Design review of a nanobody against a Streptomyces beta/gamma crystallin domain protein

The starting design is a 118-residue nanobody (VHH) set against a killer toxin-like beta/gamma crystallin domain-containing protein from Streptomyces. All structures and changes in binding described here come from computation, and none has been measured.

Target sequence: MLRMRAKGLRARRLGLLASGALALSFLVPATASATSEGTDQAAVSCYDGSVSISLPPNGYSGTYTTSPRCNDINLRIDSGGGQWVAVCWAKYNTCQDHWTWVAEDAGYKVVATDVLDGTAFYFVTTGGGGTRTGRTAF

Starting design: QVQLVESGGGLVQAGGSLRLSCAASGSISSILSYGWYRQAPGKERELVAAIPWSGDPTYYADSVKGRFTISRDNAKNTVYLQMNSLKPEDTAVYYCAALGRRGLFDYWGQGTQVTVSS

Backbone model:
């Protein structure tokens, strides 16, 4: 169900290095290696494309569709306490075989790795307490 | 098309124990989590314990932690609630519920009465 996908664009910037003479004011690291890629032209990073999410204490999120911005499905909880979550794949309505703990105020946690772009999914939650809020990137 | 049938309720003295059973049948591979809820007269139904299909992590309401244990027997497709050190305030109708995919606890049992006398 979960598919492995290596995204060669993993937050990599498309850098254009001009080998021309620059009247420079600053030295830009310019090598054939990536450093290369100092960040010339920003691409939207995985987390910059995140969206707000509300998670009921024992229930479901809305449905989302993964994007080329992220290789993984990421979740950050900002209020309401930590939460056990699993990812369910909306096409066949099947779910991960495990739960991931996402702590409040601990930044993004990877909940599912190497998910194909364009995959529809939702989170399922378990446990008590109140509604949690945060962000998800995918 | 999941059917849940509770059993094991009854009258018990304070300090005693009961084990509730919830037999699940039908399309049970679609169940993501089982829960035990209870409702006392004049009160809102409350989640008491929950167990996901993986068997862990489990959840317990603060009022029952250390006294109640939820468990599963996969061979029998049955979820249990072991209730120890029962108190009069545990008196309620207890419901088994199952969270199917996409929905809040799509399936409910008929309920079983637990009465704890002082």
């Amino acid at each position: 169900m979960l598919r492995m996908r290596a995204k060669g664009l993993r937050a990599r910037r498309l850098g254009l290095l001009a080998s021309g003479a620059l009247a420079l004011s600053f030295l830009v690291p310019a090598t054939a290696s990536a450093t290369s890629e100092g960040t010339d032209q920003a691409a939207v990073s995985c987390y910059d494309g995140s969206v707000s999410i509300s998670l009921p204490p024992n229930g479901y999120s809305g449905t989302y569709t993964t994007s080329p911005r992220c290789n993984d499905i990421n979740l950050r909880i900002d209020s309401g306490g930590g939460q056990w979550v699993a990812v369910c794949w909306a096409k066949y309505n099947t779910c991960q075989d495990h739960w991931t703990w996402v702590a409040e105020d601990a930044g993004y946690k990877v909940v599912a790795t190497d998910v194909l772009d364009g995959t529809a999914f939702y989170f399922v939650t378990t446990g008590g307490g109140g509604t949690r809020t945060g962000r998800t990137a995918f | 098309q999941v059917q849940l049938v509770e059993s094991g309720g009854g009258l018990v003295q304070a300090g005693g124990s009961l084990r509730l059973s919830c037999a699940a049948s039908g399309s049970i591979s679609s169940i993501l989590s089982y829960g035990w809820y209870r409702q006392a007269p004049g009160k809102e139904r409350e989640l008491v314990a929950a167990i996901p299909w993986s068997g862990d992590p489990t959840y317990y309401a603060d009022s029952v932690k250390g006294r109640f244990t939820i468990s599963r027997d996969n061979a029998k497709n049955t979820v249990y609630l072991q209730m120890n050190s029962l108190k009069p305030e545990d008196t309620a109708v207890y419901y088994c519920a199952a969270l199917g995919r996409r929905g809040l606890f799509d399936y409910w049992g008929q309920g079983t009465q637990v009465t704890v006398s002082s």

Residues are numbered sequentially along each chain, without an antibody scheme. All three CDR loops meet the target. In CDR1, L32 rests on target V124. In CDR2, P52, W53 and P57 gather around target W99, with W53 also reaching target D97 and P57 reaching target W84, while Y59 lies over target G127 and G128. In CDR3, L99 sits against target G59 and Y60, and the G100 backbone hydrogen-bonds to that tyrosine. Binder R101 and R102 bond to the target's N93 backbone and T63, respectively.

Each step mutates the binder and is compared with the parent sequence, meaning the best design up to that point.

Step 1. Should the binder carry L32->Y/F105->M, its affinity for the target is predicted to fall. In the parent sequence, L32 makes a hydrophobic contact with target V124, and CDR3's F105 has no consistent partner on the target. The variant cannot be placed reliably. Tyrosine may be too bulky beside the valine, though losing F105 could also unsettle the loop.

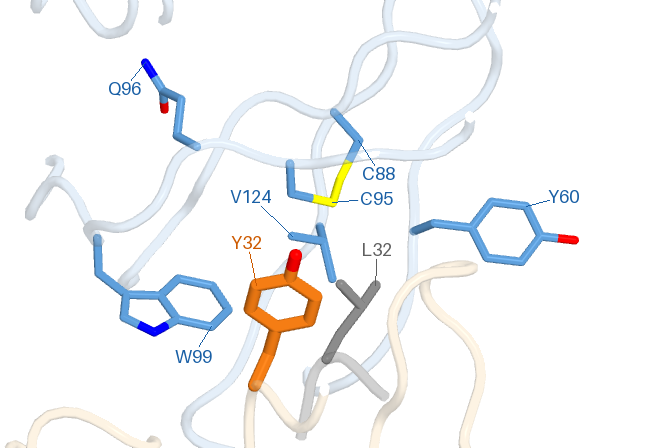
Binder L32->Y near target Y60, W99 and V124, with the old side chain in gray, the new one in orange and target residues in blue. Dashes in these pictures mark polar contacts in a single prediction; the text follows the consensus of the predictions, so the two can differ.

Step 2. My read on L99->I/R102->S is a probable loss in computed affinity. Binder L99 covers target G59 and Y60, while R102 bonds to target T63 and leans on Y122. No dependable pose emerges for the variant. Serine is probably too short to do the arginine's work, and isoleucine branches closer to the backbone than leucine, so either could be responsible.

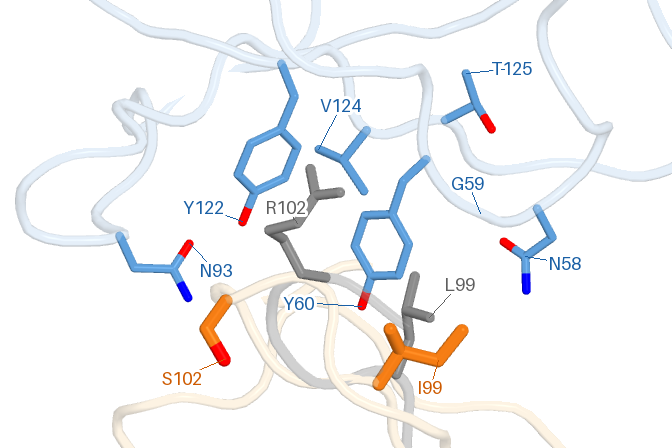
Binder L99->I/R102->S with target G59, Y60 and Y122.

Step 3. For L99->T/R101->M, the call is that predicted binding is down. Binder R101 donates a hydrogen bond to the target's N93 backbone and lies along N93 and C95. Methionine is long and flexible but cannot donate that bond, and threonine offers target Y60 less nonpolar surface than leucine. These are inferences, since the variant's position is uncertain.

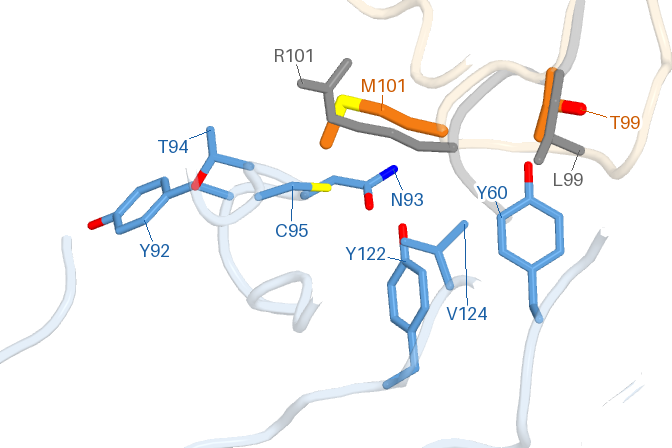
Binder L99->T/R101->M with target Y60, N93 and C95.

Step 4. With Y59->R, the binder likely ranks below the parent sequence in modelled binding. The CDR2 tyrosine lies on target G127 and G128, and the arginine variant finds no convincing placement. Glycines leave their backbone exposed, which plausibly suits a flat ring better than a flexible, charged chain.

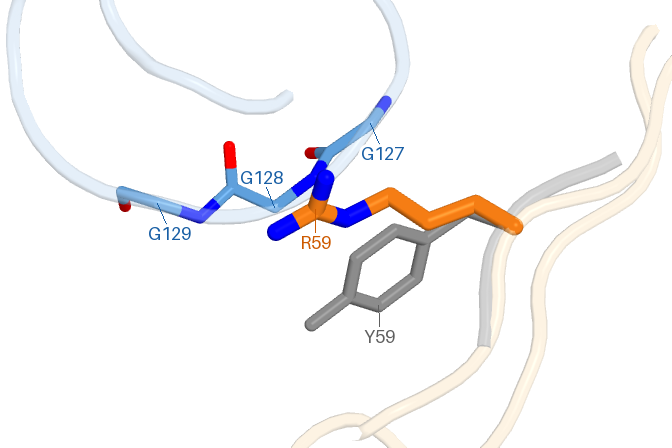
Binder Y59->R beside target G127, G128 and G129.

Step 5. Introducing L99->T/R101->F is expected to lower binding to the target. As in step 3, the binder gives up both the leucine on target Y60 and the hydrogen-bond donor at target N93, and the docking is unresolved. A ring at 101 does not rescue the pair, but the shared threonine prevents judging phenylalanine alone.

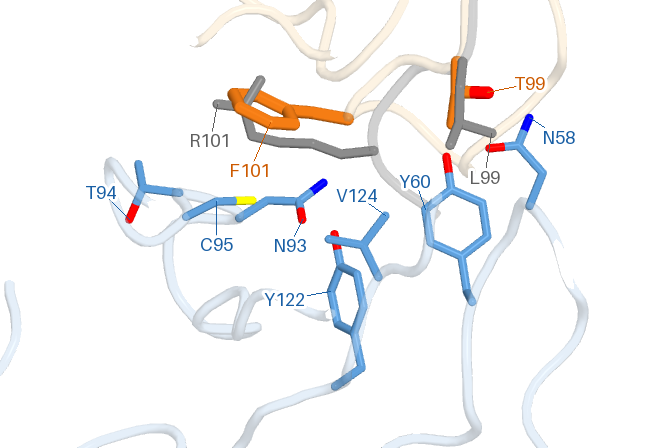
Binder L99->T/R101->F with target Y60, N93 and C95.

Step 6. The modelled interaction made by the P57->L variant loses strength against the parent sequence. Binder P57 nestles against target W84 and W99, whereas the leucine variant has no well-defined binding mode. Proline fits neatly against aromatic rings and restrains its own backbone, so CDR2 may need that shape and stiffness more than a larger hydrophobic group.

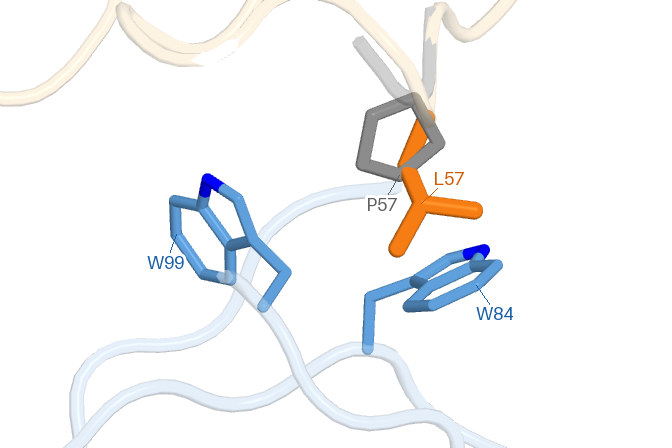
Binder P57->L beside target W84 and W99.

Step 7. If the binder carries S54->W/R101->L, its predicted affinity drops. In the parent sequence, CDR2's S54 only grazes target W99, and R101 bonds to the target's N93 backbone. The variant's pose is too uncertain to read. Tryptophan may crowd CDR2 and leucine cannot supply the bond, but their effects cannot be separated.

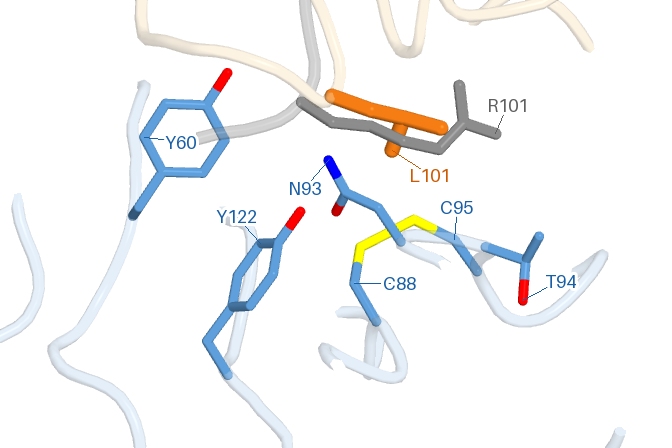
Binder R101->L near target N93, T94 and C95.

Step 8. I read W53->E/R101->T as a probable loss in predicted affinity. Binder W53 presses against target D97 and W99, so glutamate would remove a large ring and bring a negative charge near an aspartate. Threonine at 101 is probably too short to reach target N93 as arginine does. The model offers no firm arrangement to check either idea against.

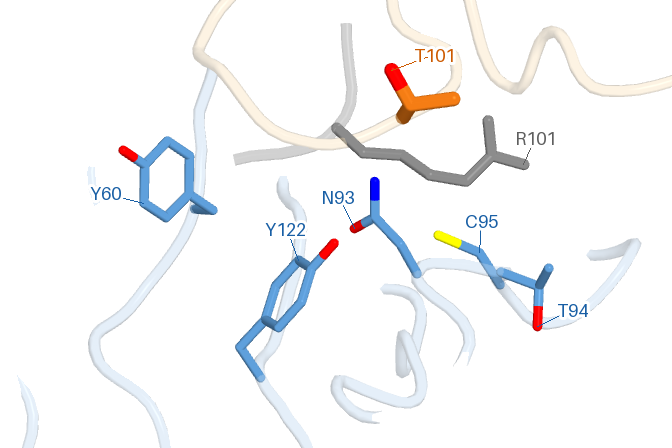
Binder R101->T near target N93, C95 and Y122.

Step 9. The call for L99->T/R102->H is that computed binding goes down. The contacts at stake are binder L99 with target G59 and Y60, and R102 with target T63 and Y122. The variant does not settle on the target. Histidine can form hydrogen bonds but is shorter and mostly uncharged, and the threonine again confounds the comparison.

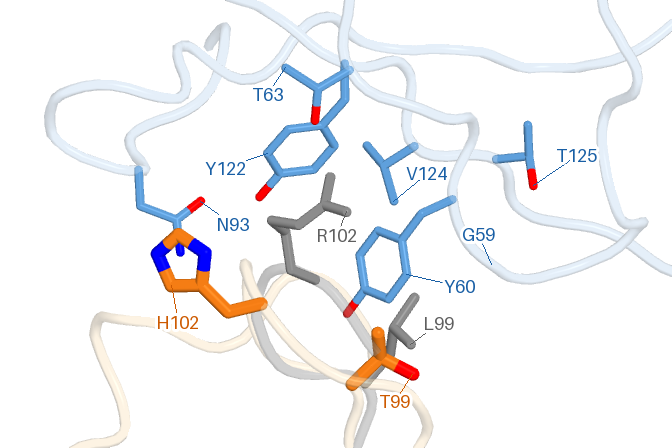
Binder L99->T/R102->H with target Y60, T63 and Y122.

Step 10. With W53->Y/L104->V, the binder is predicted to rank below the parent sequence. Tyrosine keeps a ring where W53 meets target D97 and W99, and CDR3's L104 merely brushes target Y60. Both mutations are conservative, yet no trustworthy pose results. The contacts do not clearly explain this one.

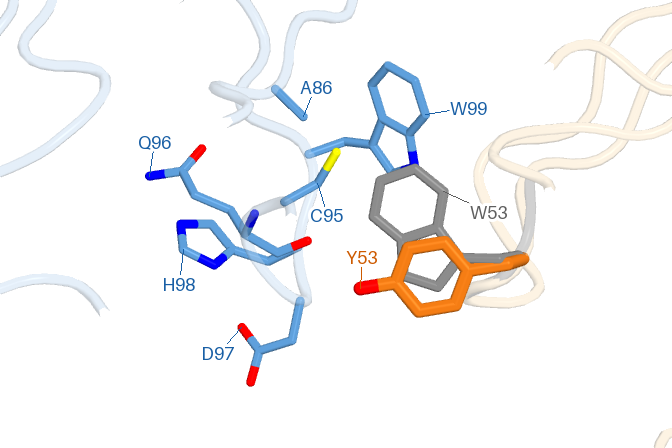
Binder W53->Y near target D97, H98 and W99.

Step 11. Introducing R101->K/R102->K is predicted to raise binding to the target. Binder K101 keeps the bond to the target's N93 backbone and the packing on N93, while letting go of C95. K102 retains target T63 and Y122, and now also packs against Y60 and bonds to the S61 backbone. Its own backbone bonds to target N93 and Y122. Lysine preserves the positive charge with a slimmer tip, which may let CDR3 seat more closely. The new contacts center on 102, although neither mutation is tested alone. Both are carried forward.

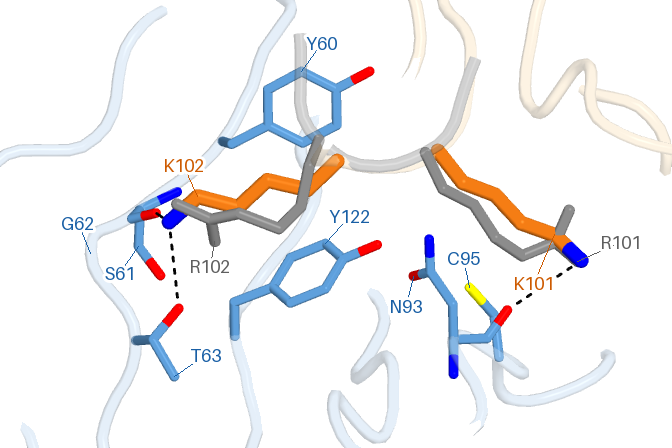
Binder R101->K/R102->K among target Y60, S61, T63, N93 and Y122.

Step 12. The interaction made by the S33->D variant is computed to be far weaker than that of the parent sequence. CDR1's S33 makes only glancing contact with target N58 and T126, and the aspartate variant lacks a credible pose. Burying a negative charge among neutral polar groups is costly, which may explain so large an effect at a lightly engaged position.

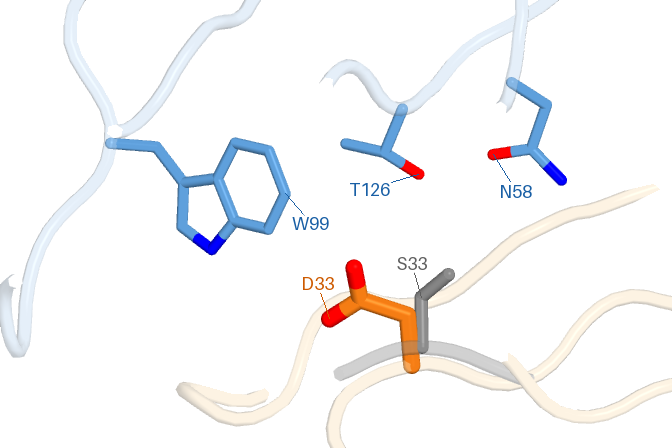
Binder S33->D near target N58, W99 and T126.

Step 13. Should the binder carry L32->F/Y59->L, its affinity is expected to fall sharply. Phenylalanine replaces the leucine on target V124, leucine replaces the ring on target G127 and G128, and the complex becomes poorly defined. This echoes steps 1 and 4, suggesting that 32 dislikes a ring and 59 needs one, though either mutation could dominate.

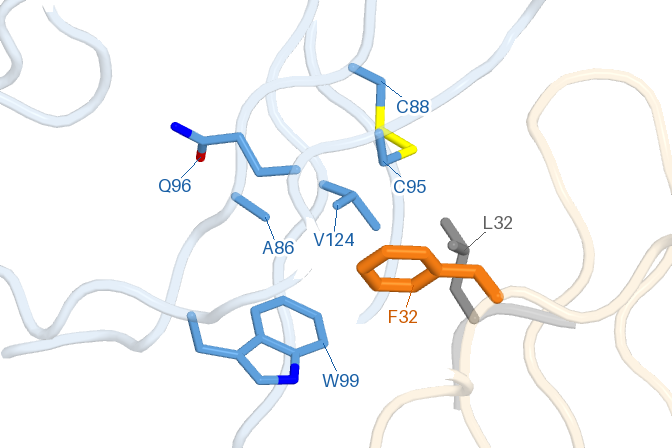
Binder L32->F near target C88, W99 and V124.

Step 14. My read on Y59->W is a probable gain in computed affinity. Like tyrosine, tryptophan lies on target G127 and G128, but its broader face presumably covers their backbone better, consistent with the arginine and leucine results. Elsewhere, binder S33 gains a hydrogen bond to target T126, framework L47 meets target G127, and L99 reaches target N58. W59 joins the parent sequence.

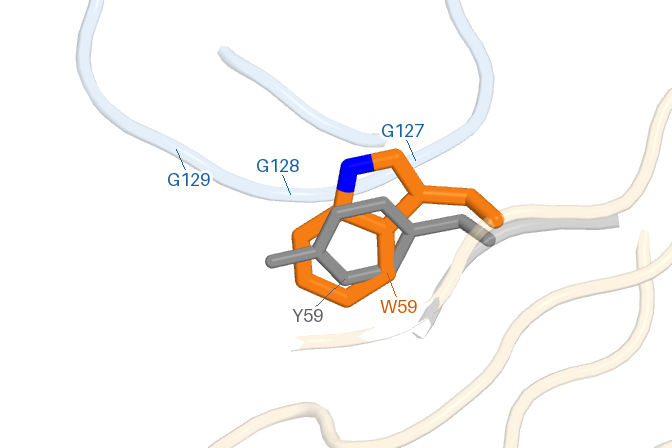
Binder Y59->W beside target G127, G128 and G129.

Step 15. For S33->N/G35->L, the call is that predicted binding is up. Binder S33 bonds to target T126. N33 keeps that bond, packs on the threonine, and adds bonds to target N58 and the T125 backbone. Unlike the aspartate of step 12, its amide is neutral and can donate as well as accept, which probably suits these partners. Binder L35 rests on target N58, where glycine has no stable contact, and binder P52 and P57 now reach target T126. In exchange, binder Y37 loses a bond to target N58, and the L47 and L99 contacts gained in step 14 disappear. The mutations share the credit and are both kept.

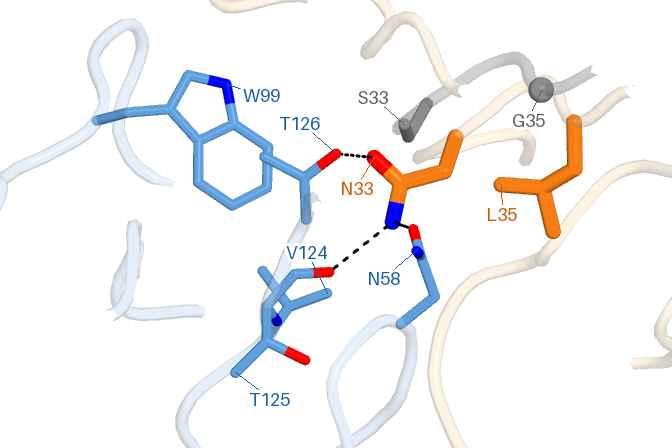
Binder S33->N/G35->L with target N58, T125 and T126.

Step 16. With P52->G/L99->T, the binder likely ranks far below the parent sequence in modelled binding. Binder P52 sits against target W99 and T126, and L99 against target G59 and Y60. The variant cannot be docked with any certainty. Glycine removes the proline ring and probably loosens CDR2, while L99->T has accompanied a predicted loss in every pairing so far.

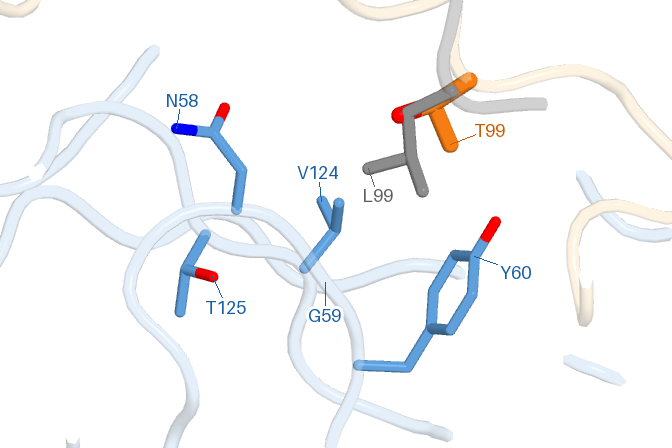
Binder L99->T near target N58, G59 and Y60.

Step 17. Introducing L32->N/K101->I is expected to lower binding steeply. Asparagine puts a polar group where leucine meets target V124, and isoleucine removes the amine that bonds to the target's N93 backbone. No clear pose remains. Each mutation appears to mismatch its partner, but their shares are unknown.

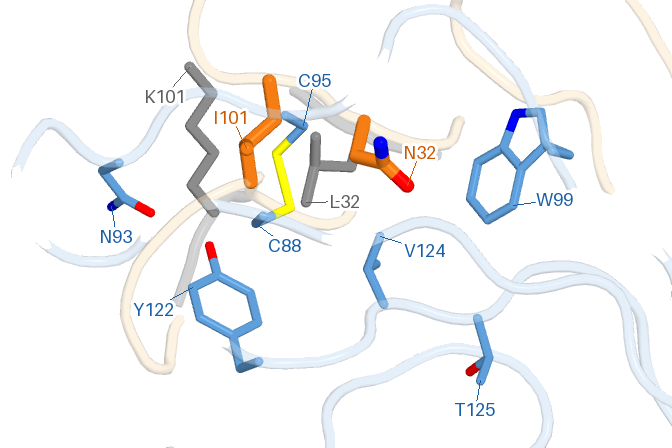
Binder L32->N/K101->I with target N93, C95 and V124.

Step 18. The modelled interaction made by the G100->I/K102->E variant loses much of its strength against the parent sequence. Binder G100's backbone bond to target Y60 gives way to a faint touch from isoleucine. E102 only skims target Y60 and N93, losing the lysine's bonds to target S61, T63, N93 and Y122. Glutamate cannot donate to a backbone carbonyl, and a branched residue at 100 may hold the loop away from the surface.

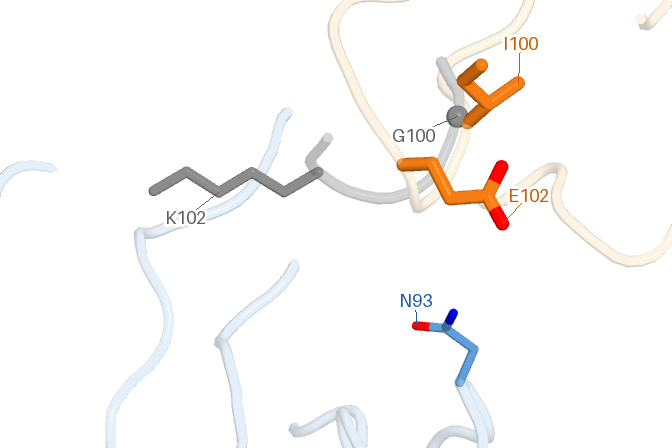
Binder G100->I/K102->E, with target N93 drawn.

The best design overall is the one from step 15, carrying S33->N/G35->L/Y59->W/R101->K/R102->K. It is predicted to bind far better than the starting design, and its modelled interface is well defined. That interface also includes hydrogen bonds from binder S54 to target W99 and from binder D106 to target Y60.

Final design: QVQLVESGGGLVQAGGSLRLSCAASGSISSILNYLWYRQAPGKERELVAAIPWSGDPTWYADSVKGRFTISRDNAKNTVYLQMNSLKPEDTAVYYCAALGKKGLFDYWGQGTQVTVSS

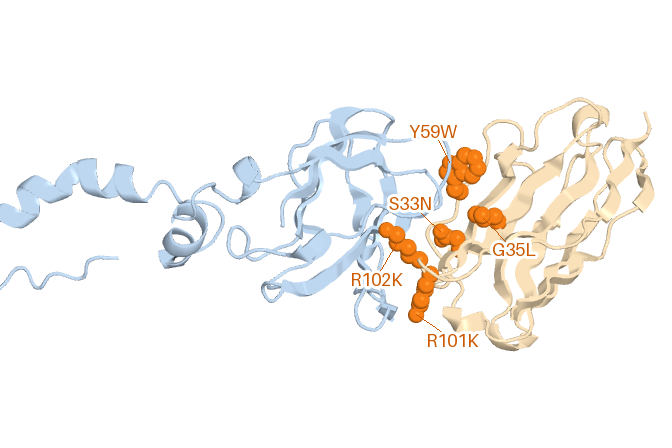
The whole final complex, with the target in pale blue, the binder in pale orange and side chains that differ from the start as orange spheres.

In CDR3, the predictions favor long, positively charged donors, with lysines at 101 and 102 preferred to arginines for the site formed by target Y60, S61, T63, N93 and Y122. Leucine at 99 and glycine at 100 hold the loop against target Y60. In CDR2, they favor a broad aromatic at 59 over target G127 and G128, with tryptophan the best tried, and prolines at 52 and 57 against target W99. In CDR1, they favor leucine at 32 on target V124, and asparagine at 33 paired with leucine at 35 around target N58 and T126.

The clearest things to avoid, each tested alone, are aspartate at binder position 33, leucine at 57 and arginine at 59. The predictions also disfavor variants with rings or asparagine at 32, replacements for W53, threonine at 99, bulk at 100, or no positive charge at 101 or 102, though that evidence comes entirely from paired mutations.